# Tuning a minibinder against ribosomal protein uS8c

A tryptophan ends the target's chain and lies on a strand at the binding site, near a tyrosine and a loop carrying proline and arginine. The target is small ribosomal subunit protein uS8c from Pyropia yezoensis, and an 89-residue minibinder meets it with helices 2 and 3. All structures and binding effects here are computed, and none has been tested experimentally.

Target sequence: MVVNDTIADMLTRIRNANLARHQIVQVPATKMTCNMATVLKEEGFVQNFEQMGEGIETHLMISLKYNGKNRQPVITALKRISKPGLRVYANHKELPRVLGGLGIALISTSRGVMTDRQARHDGLGGEILCYIW

Starting binder: DDEEPRRILEEALRQSSELIREFEEYLDSGDSEDDEEAEEYFERRQAEILRDLLERQPDDNEAEAIRAMLPAFRIFNELRDRLEERRRQ

Here is the predicted structure of the unmutated complex.
């Protein structure tokens, strides 16, 4: 299946899986979705992920994270920012702290996908892919 | 529907402009005794503006809203950097 915005598709799948309280969500594996999943794991928004399958059936199995007491999703919101038809770029001086540092923005930079904090620290700007909190 | 997203963005821009002026006035006063509390205040207010904007925008309008806010983010970040530099002294 061809999608016009693979990032938006990934975010929608995660959002729907969290609403349904699924333990695992499957998304198509691409260089971008793998890089995004890596950052999400490093930042503690997801528990783990694995790449599975072969060829066009290659996909990521992402283990979703829930707070133990009330079983609420760790990810409370995902907002797609830059999209086909209206790309949003920012230099490192324009990157805000998300919710005082409690959330993140995923930034596509010349050194790969990273958080707003890391991009600001490294003096890098880039495309604002999404906000997550 | 179309009027609502623009109204939300205009509100965020007005709030951000007001916050920036408050921050500039605080820095211009020269009184550094409360800098830690001030930093917490300004960061909280900026975070509230951004969260409210993103939560209230319809799905297809986040890009335009964030792009419109970038100049305000830049000014706010410059003021925060000035405050943090003063605090390290």
């Amino acid at each position: 299946m061809v999608v016009n915005d693979t990032i938006a598709d990934m975010l929608t799948r995660i959002r729907n899986a969290n609403l349904a309280r699924h333990q695992i969500v499957q998304v198509p594996a691409t260089k971008m979705t793998c890089n995004m999943a890596t950052v999400l794991k490093e930042e503690g928004f997801v528990q783990n992920f694995e790449q599975m399958g072969e060829g066009i059936e290659t996909h990521l199995m992402i283990s979703l994270k829930y707070n133990g007491k009330n079983r609420q999703p760790v990810i409370t919101a995902l907002k797609r920012i830059s999209k086909p038809g209206l790309r949003v770029y920012a230099n490192h001086k324009e990157l805000p702290r998300v919710l005082g540092g409690l959330g993140i923005a995923l930034i596509s930079t010349s050194r790969g996908v990273m958080t707003d904090r890391q991009a600001r620290h490294d003096g890098l700007g880039g495309e604002i892919l999404c906000y997550i909190w | 529907d179309d009027e609502e997203p623009r109204r939300i963005l205009e509100e965020a821009l007005r709030q951000s402009s007001e916050l920036i002026r408050e921050f500039e006035e605080y820095l211009d006063s020269g009184d550094s005794e409360d800098d830690e509390e001030a930093e917490e205040y300004f960061e909280r207010r900026q975070a509230e503006i951004l969260r409210d904007l993103l939560e209230r925008q319809p799905d297809d309008n986040e890009a335009e809203a964030i792009r419109a806010m970038l100049p305000a983010f830049r000014i706010f970040n410059e003021l925060r950097d000035r405050l943090e530099e003063r605090r390290r002294q």

Each mutant is made from, and compared with, the best binder so far, called the parent.

## E to F at position 43, R to P at position 74

Together these mutations are expected to reduce affinity sharply. In the parent, E43 on helix 2 forms a salt bridge with target R97, and R74 on helix 3 rests against target E94. The mutant cannot be placed reliably. Proline probably disrupts helix 3, though the lost charge may also matter.

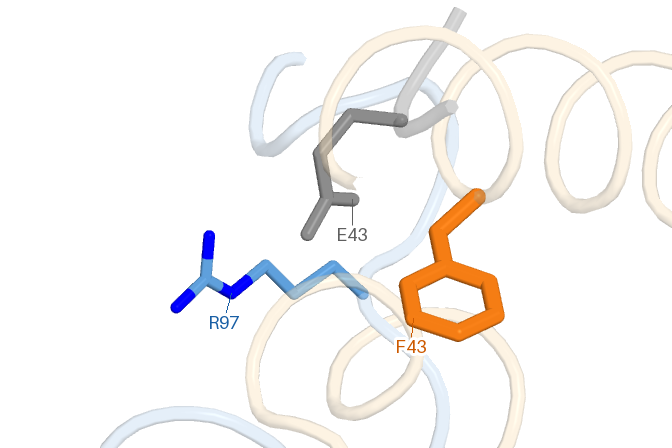
E to F at position 43, overlaid on the parent's pose near target R97, with the old side chain gray, the new one orange and target residues blue. Here and below, any dashes link polar atoms that lie close in one sampled model; the text follows the consensus of the predictions, so the two can differ.

## L to F at position 54, R to Q at position 80

Predicted affinity is essentially unchanged, so the parent stays. On helix 2, F54 keeps leucine's contacts with target Y131 and W133, trading a backbone hydrogen bond to target K79 for contact with I81. On helix 3, Q80 hydrogen-bonds to target R97, relieving a close approach of positive charges. Binder E43 and L50 lose their contacts, perhaps offsetting any gain.

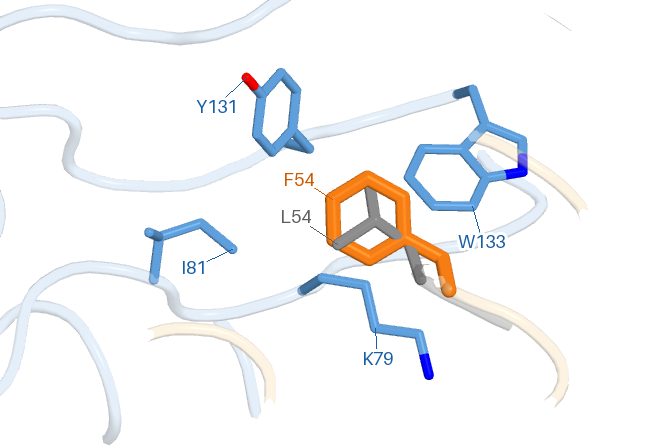
L to F at position 54, beside target K79, I81, Y131 and W133.

## E to D at position 84

Shortening this helix 3 side chain is expected to leave affinity about level, and the mutation is not kept. Binder positions 84 and 43 lose their salt bridges to target R97, but binder D81 forms one, which may compensate.

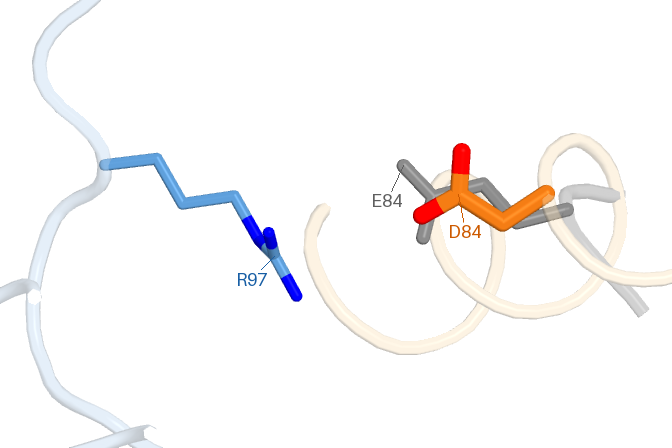
E to D at position 84, near target R97.

## L to F at position 54, E to D at position 84

This pairing makes no appreciable difference to predicted affinity, and the parent remains. F54 touches target K79, I81, Y131 and W133, while D84 has no lasting partner and binder L50, E55 and E62 shed contacts. The patch appears to tolerate a larger hydrophobic residue.

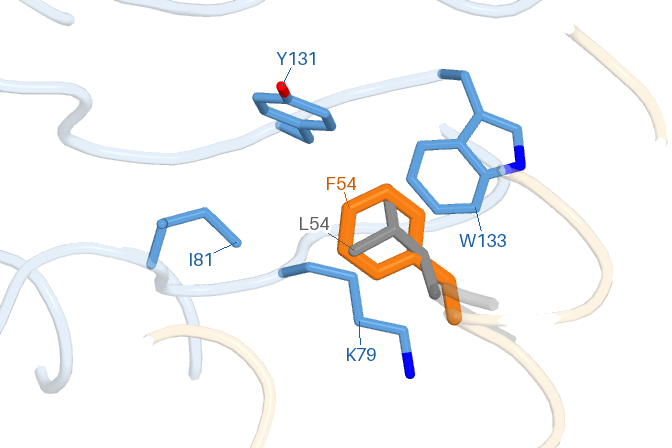
L to F at position 54, among target K79, I81, Y131 and W133.

## D to G at position 60, L to Y at position 70

A large drop in affinity is expected from these helix 3 mutations. G60 loses the backbone hydrogen bond to target K83. Y70 retains leucine's contacts with target A90 and E94 and adds a hydrogen bond to the Y89 backbone. The contacts hardly explain the drop; glycine's flexibility or tyrosine's bulk might.

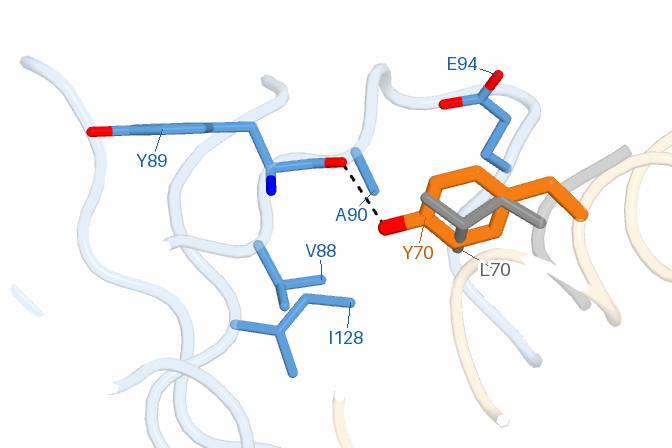
L to Y at position 70, beside target Y89, A90 and E94.

## L to T at position 50, L to Y at position 70

This mutant is predicted to bind far more weakly. The parent's L50, on helix 2, lies against target P96 and Y131, a surface that should suit leucine better than small, polar threonine. No dependable binding arrangement emerges. Both Y70 mutants fare badly, but neither isolates the tyrosine.

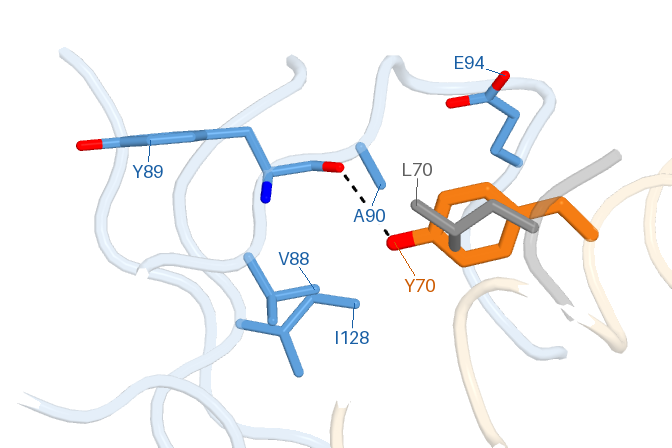
L to Y at position 70, with target V88, Y89, A90, E94 and I128.

## N to S at position 77

This mutation alone is expected to reduce affinity greatly. N77, on helix 3, hydrogen-bonds to the backbone of target K93 and L95, and with serine the binder's placement becomes uncertain. Backbone groups demand precise geometry, and serine is probably too short to reproduce the amide's bonds.

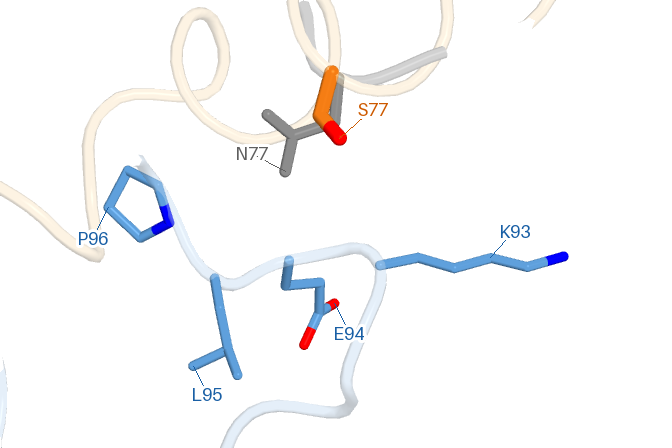
N to S at position 77, overlaid on the parent's pose by target K93, E94, L95 and P96.

## A to L at position 63, N to R at position 77

Predicted affinity falls steeply. The parent's A63, on helix 3, touches target L86, and the mutant has no trustworthy placement. Arginine is probably too long for asparagine's backbone bonds, although leucine could also crowd its own site.

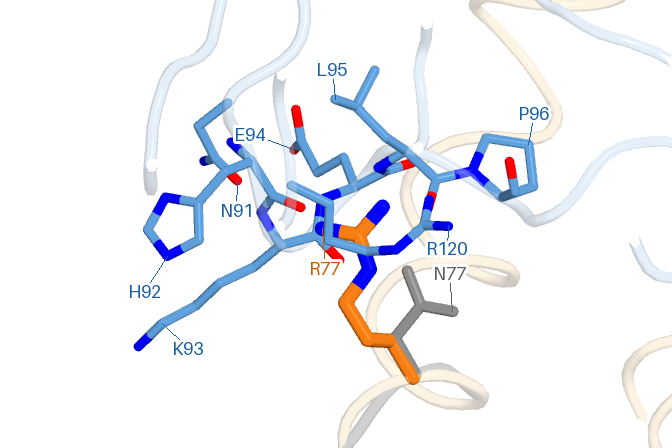
N to R at position 77, overlaid on the parent's pose near target K93, L95 and R120.

## F to N at position 73

The expected result is a severe loss of affinity. F73, on helix 3, sits against target P96, a typically favorable pairing of aromatic and proline rings. The mutant finds no convincing fit, suggesting that a small polar amide cannot replace that nonpolar surface.

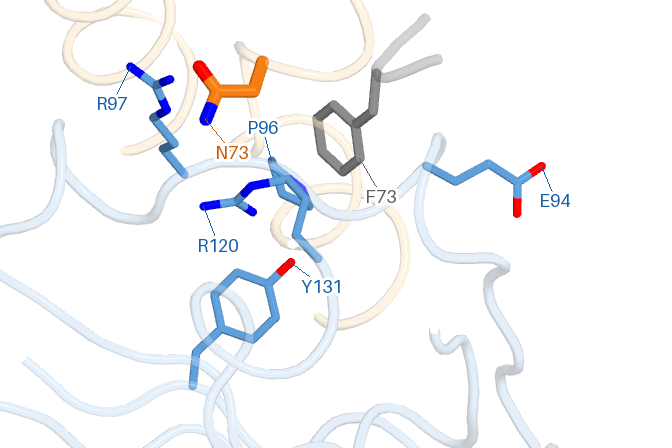
F to N at position 73, overlaid on the parent's pose near target E94, P96 and Y131.

## L to P at position 54, D to E at position 60

These mutations are expected to weaken binding greatly. P54 gives up target Y131 and W133 and only grazes K79, while E60 loses the backbone hydrogen bond to target K83. Binder D59 takes up such a bond, so lost packing and a proline-strained helix seem the likelier causes, though neither mutation is isolated.

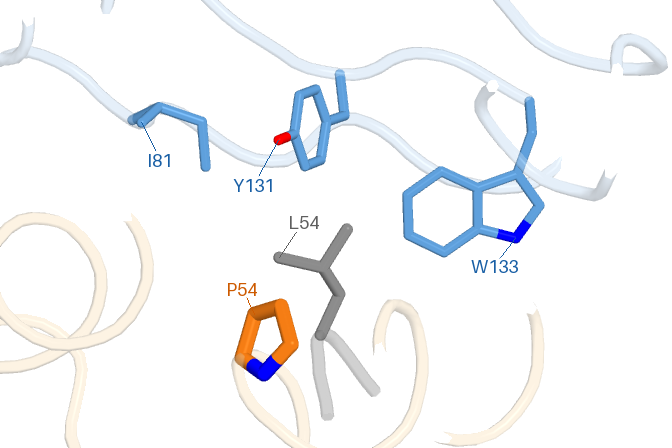
L to P at position 54, facing target I81, Y131 and W133.

## E to N at position 55, A to I at position 63

Modeled affinity is much lower. On helix 2, N55 scarcely reaches target W133, which glutamate leaned on. I63 extends beyond target L86 to R87 and V88, yet binder D60 and E43 lose their links to target K83 and R97, respectively. Either mutation could be responsible, and added contacts need not mean a better fit.

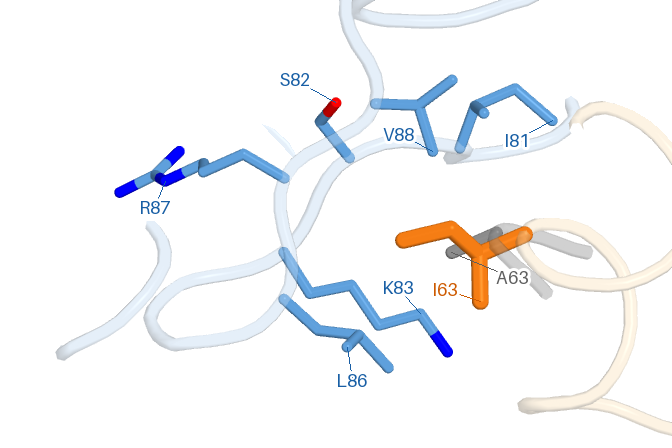
A to I at position 63, beside target K83, L86, R87 and V88.

## E to Y at position 64, N to F at position 77

Affinity is expected to drop heavily. The parent's E64, on helix 3, merely brushes target L86, and the mutant's position is unresolved. Phenylalanine cannot make N77's side-chain hydrogen bonds, an explanation consistent with the serine and arginine mutants, though Y64 may contribute.

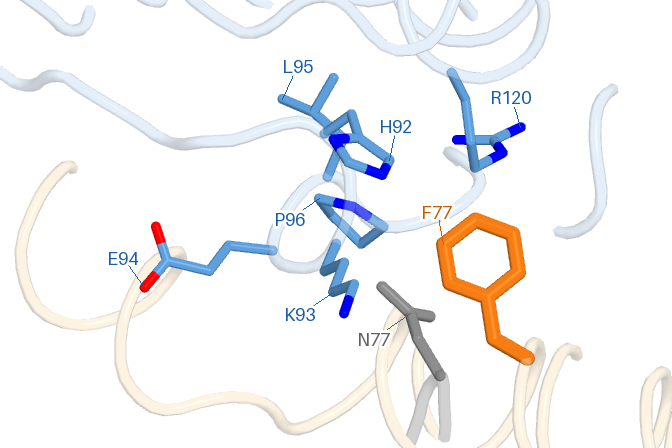
N to F at position 77, overlaid on the parent's pose by target K93, L95 and P96.

## R to K at position 51, R to I at position 80

This pair is expected to enhance affinity, and the mutant becomes the parent. On helix 2, K51 lies against target W133, whereas arginine had no stable partner. I80 keeps contact with target R97 without placing a positive charge near it and R120. Binder F76 and N77 also settle against that R97. Better packing and less repulsion may both help, but the Q80 mutant also removed the charge without a net gain, and credit cannot be divided here.

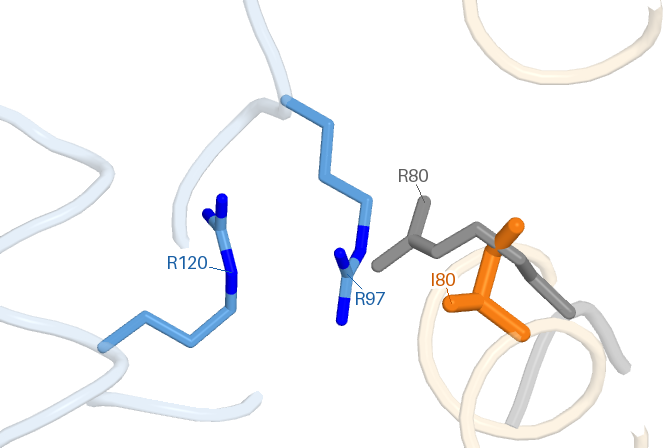
R to I at position 80, near target R97 and R120.

## E to R at position 55, L to V at position 70

Reduced affinity is predicted, so neither mutation is kept. The parent's E55 both touches and hydrogen-bonds to target W133, which R55 only skims. Unlike glutamate, arginine's side chain cannot accept a bond from the indole NH. V70 still meets target E94, and its share of the loss is unclear.

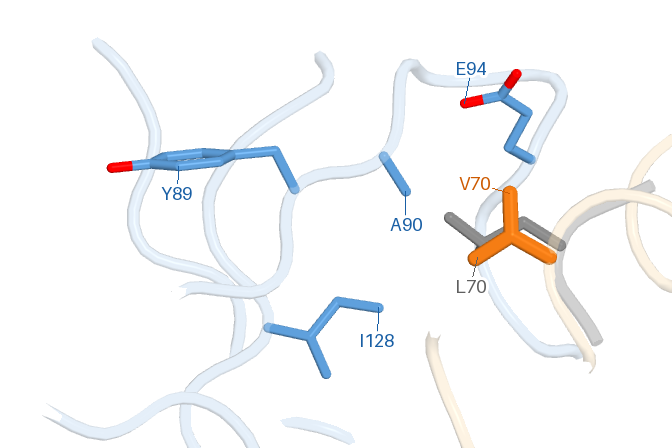
L to V at position 70, beside target Y89, A90, E94 and I128.

## D to S at position 1, I to V at position 66

Expected affinity rises, and both mutations pass into the parent. Position 1, in a loop, has no persistent target contact before or after. On helix 3, V66 keeps target I81 but gives up Y131. The contacts do not explain the gain.

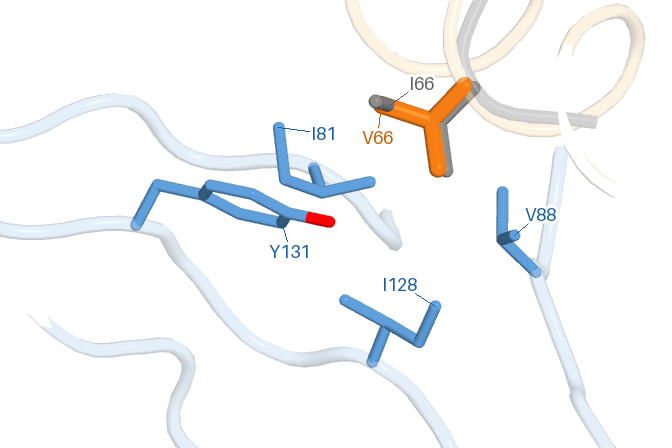
I to V at position 66, among target I81, V88, I128 and Y131.

## L to R at position 54

This mutation is expected to reduce affinity drastically. R54 still reaches target Y131 and W133 but loses I81, and binder K51 and E55 both release W133. A charged group probably suits this largely nonpolar patch poorly, especially near target K79.

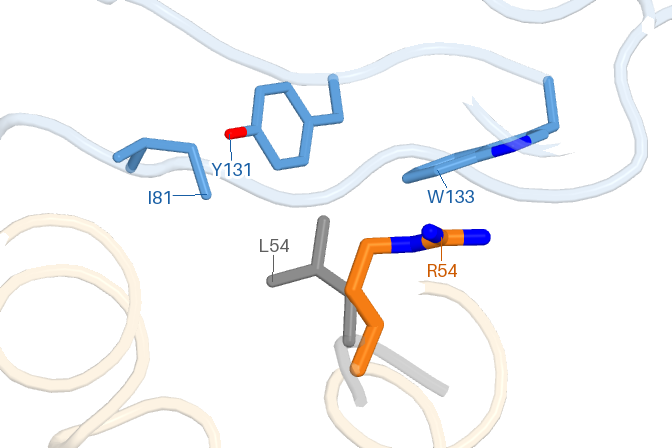
L to R at position 54, facing target I81, Y131 and W133.

## E to A at position 62

An enhancement in affinity is predicted, and the mutation is kept. On helix 3, E62 touched target I81, whereas A62 touches target K79. Binder L54 and Q57 gain backbone hydrogen bonds to that lysine, and binder A47 meets target L99. The smaller side chain may let this region seat more closely.

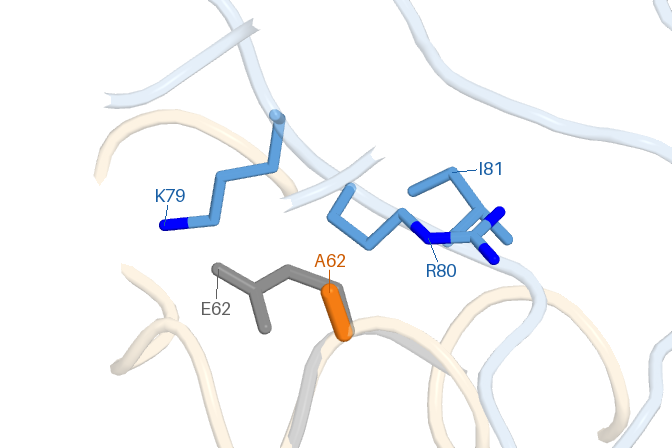
E to A at position 62, beside target K79, R80 and I81.

## The resulting binder

The best design overall carries D to S at position 1, R to K at 51, E to A at 62, I to V at 66 and R to I at 80. Its predicted affinity is far above the starting binder's, and its interface is modeled with confidence.

Final binder: SDEEPRRILEEALRQSSELIREFEEYLDSGDSEDDEEAEEYFERRQAEILKDLLERQPDDNAAEAVRAMLPAFRIFNELIDRLEERRRQ

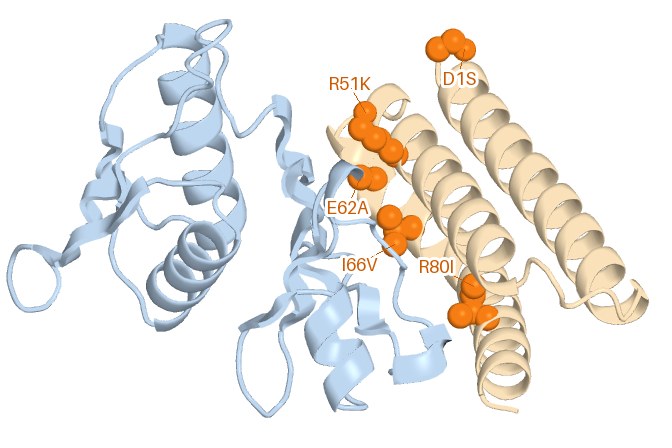
The final complex, with the target pale blue, the binder pale orange and side chains that differ from the start as orange spheres.

## What this target wants from a binder

On binder helix 3, the predictions favor asparagine at 77 to bond with the backbone of target K93 and L95, and phenylalanine at 73 against target P96. On helix 2, they favor a hydrophobic residue at 54, leucine or apparently phenylalanine, against target Y131 and W133. Small alanine is preferred to glutamate at 62, beside target K79.

Paired mutations give less certain support to binder K51 and E55 around target W133, isoleucine at 80 against target R97, leucines at 50 and 70, and compact A63 and V66. The salt bridge from binder E84 appears replaceable.

The predictions argue against replacing binder N77, putting a small polar residue at 73 or placing a positive charge at 54. Mutants with proline or glycine in the interface helices, larger residues at 63 or tyrosine at 70 also fare poorly, although each carries a second mutation.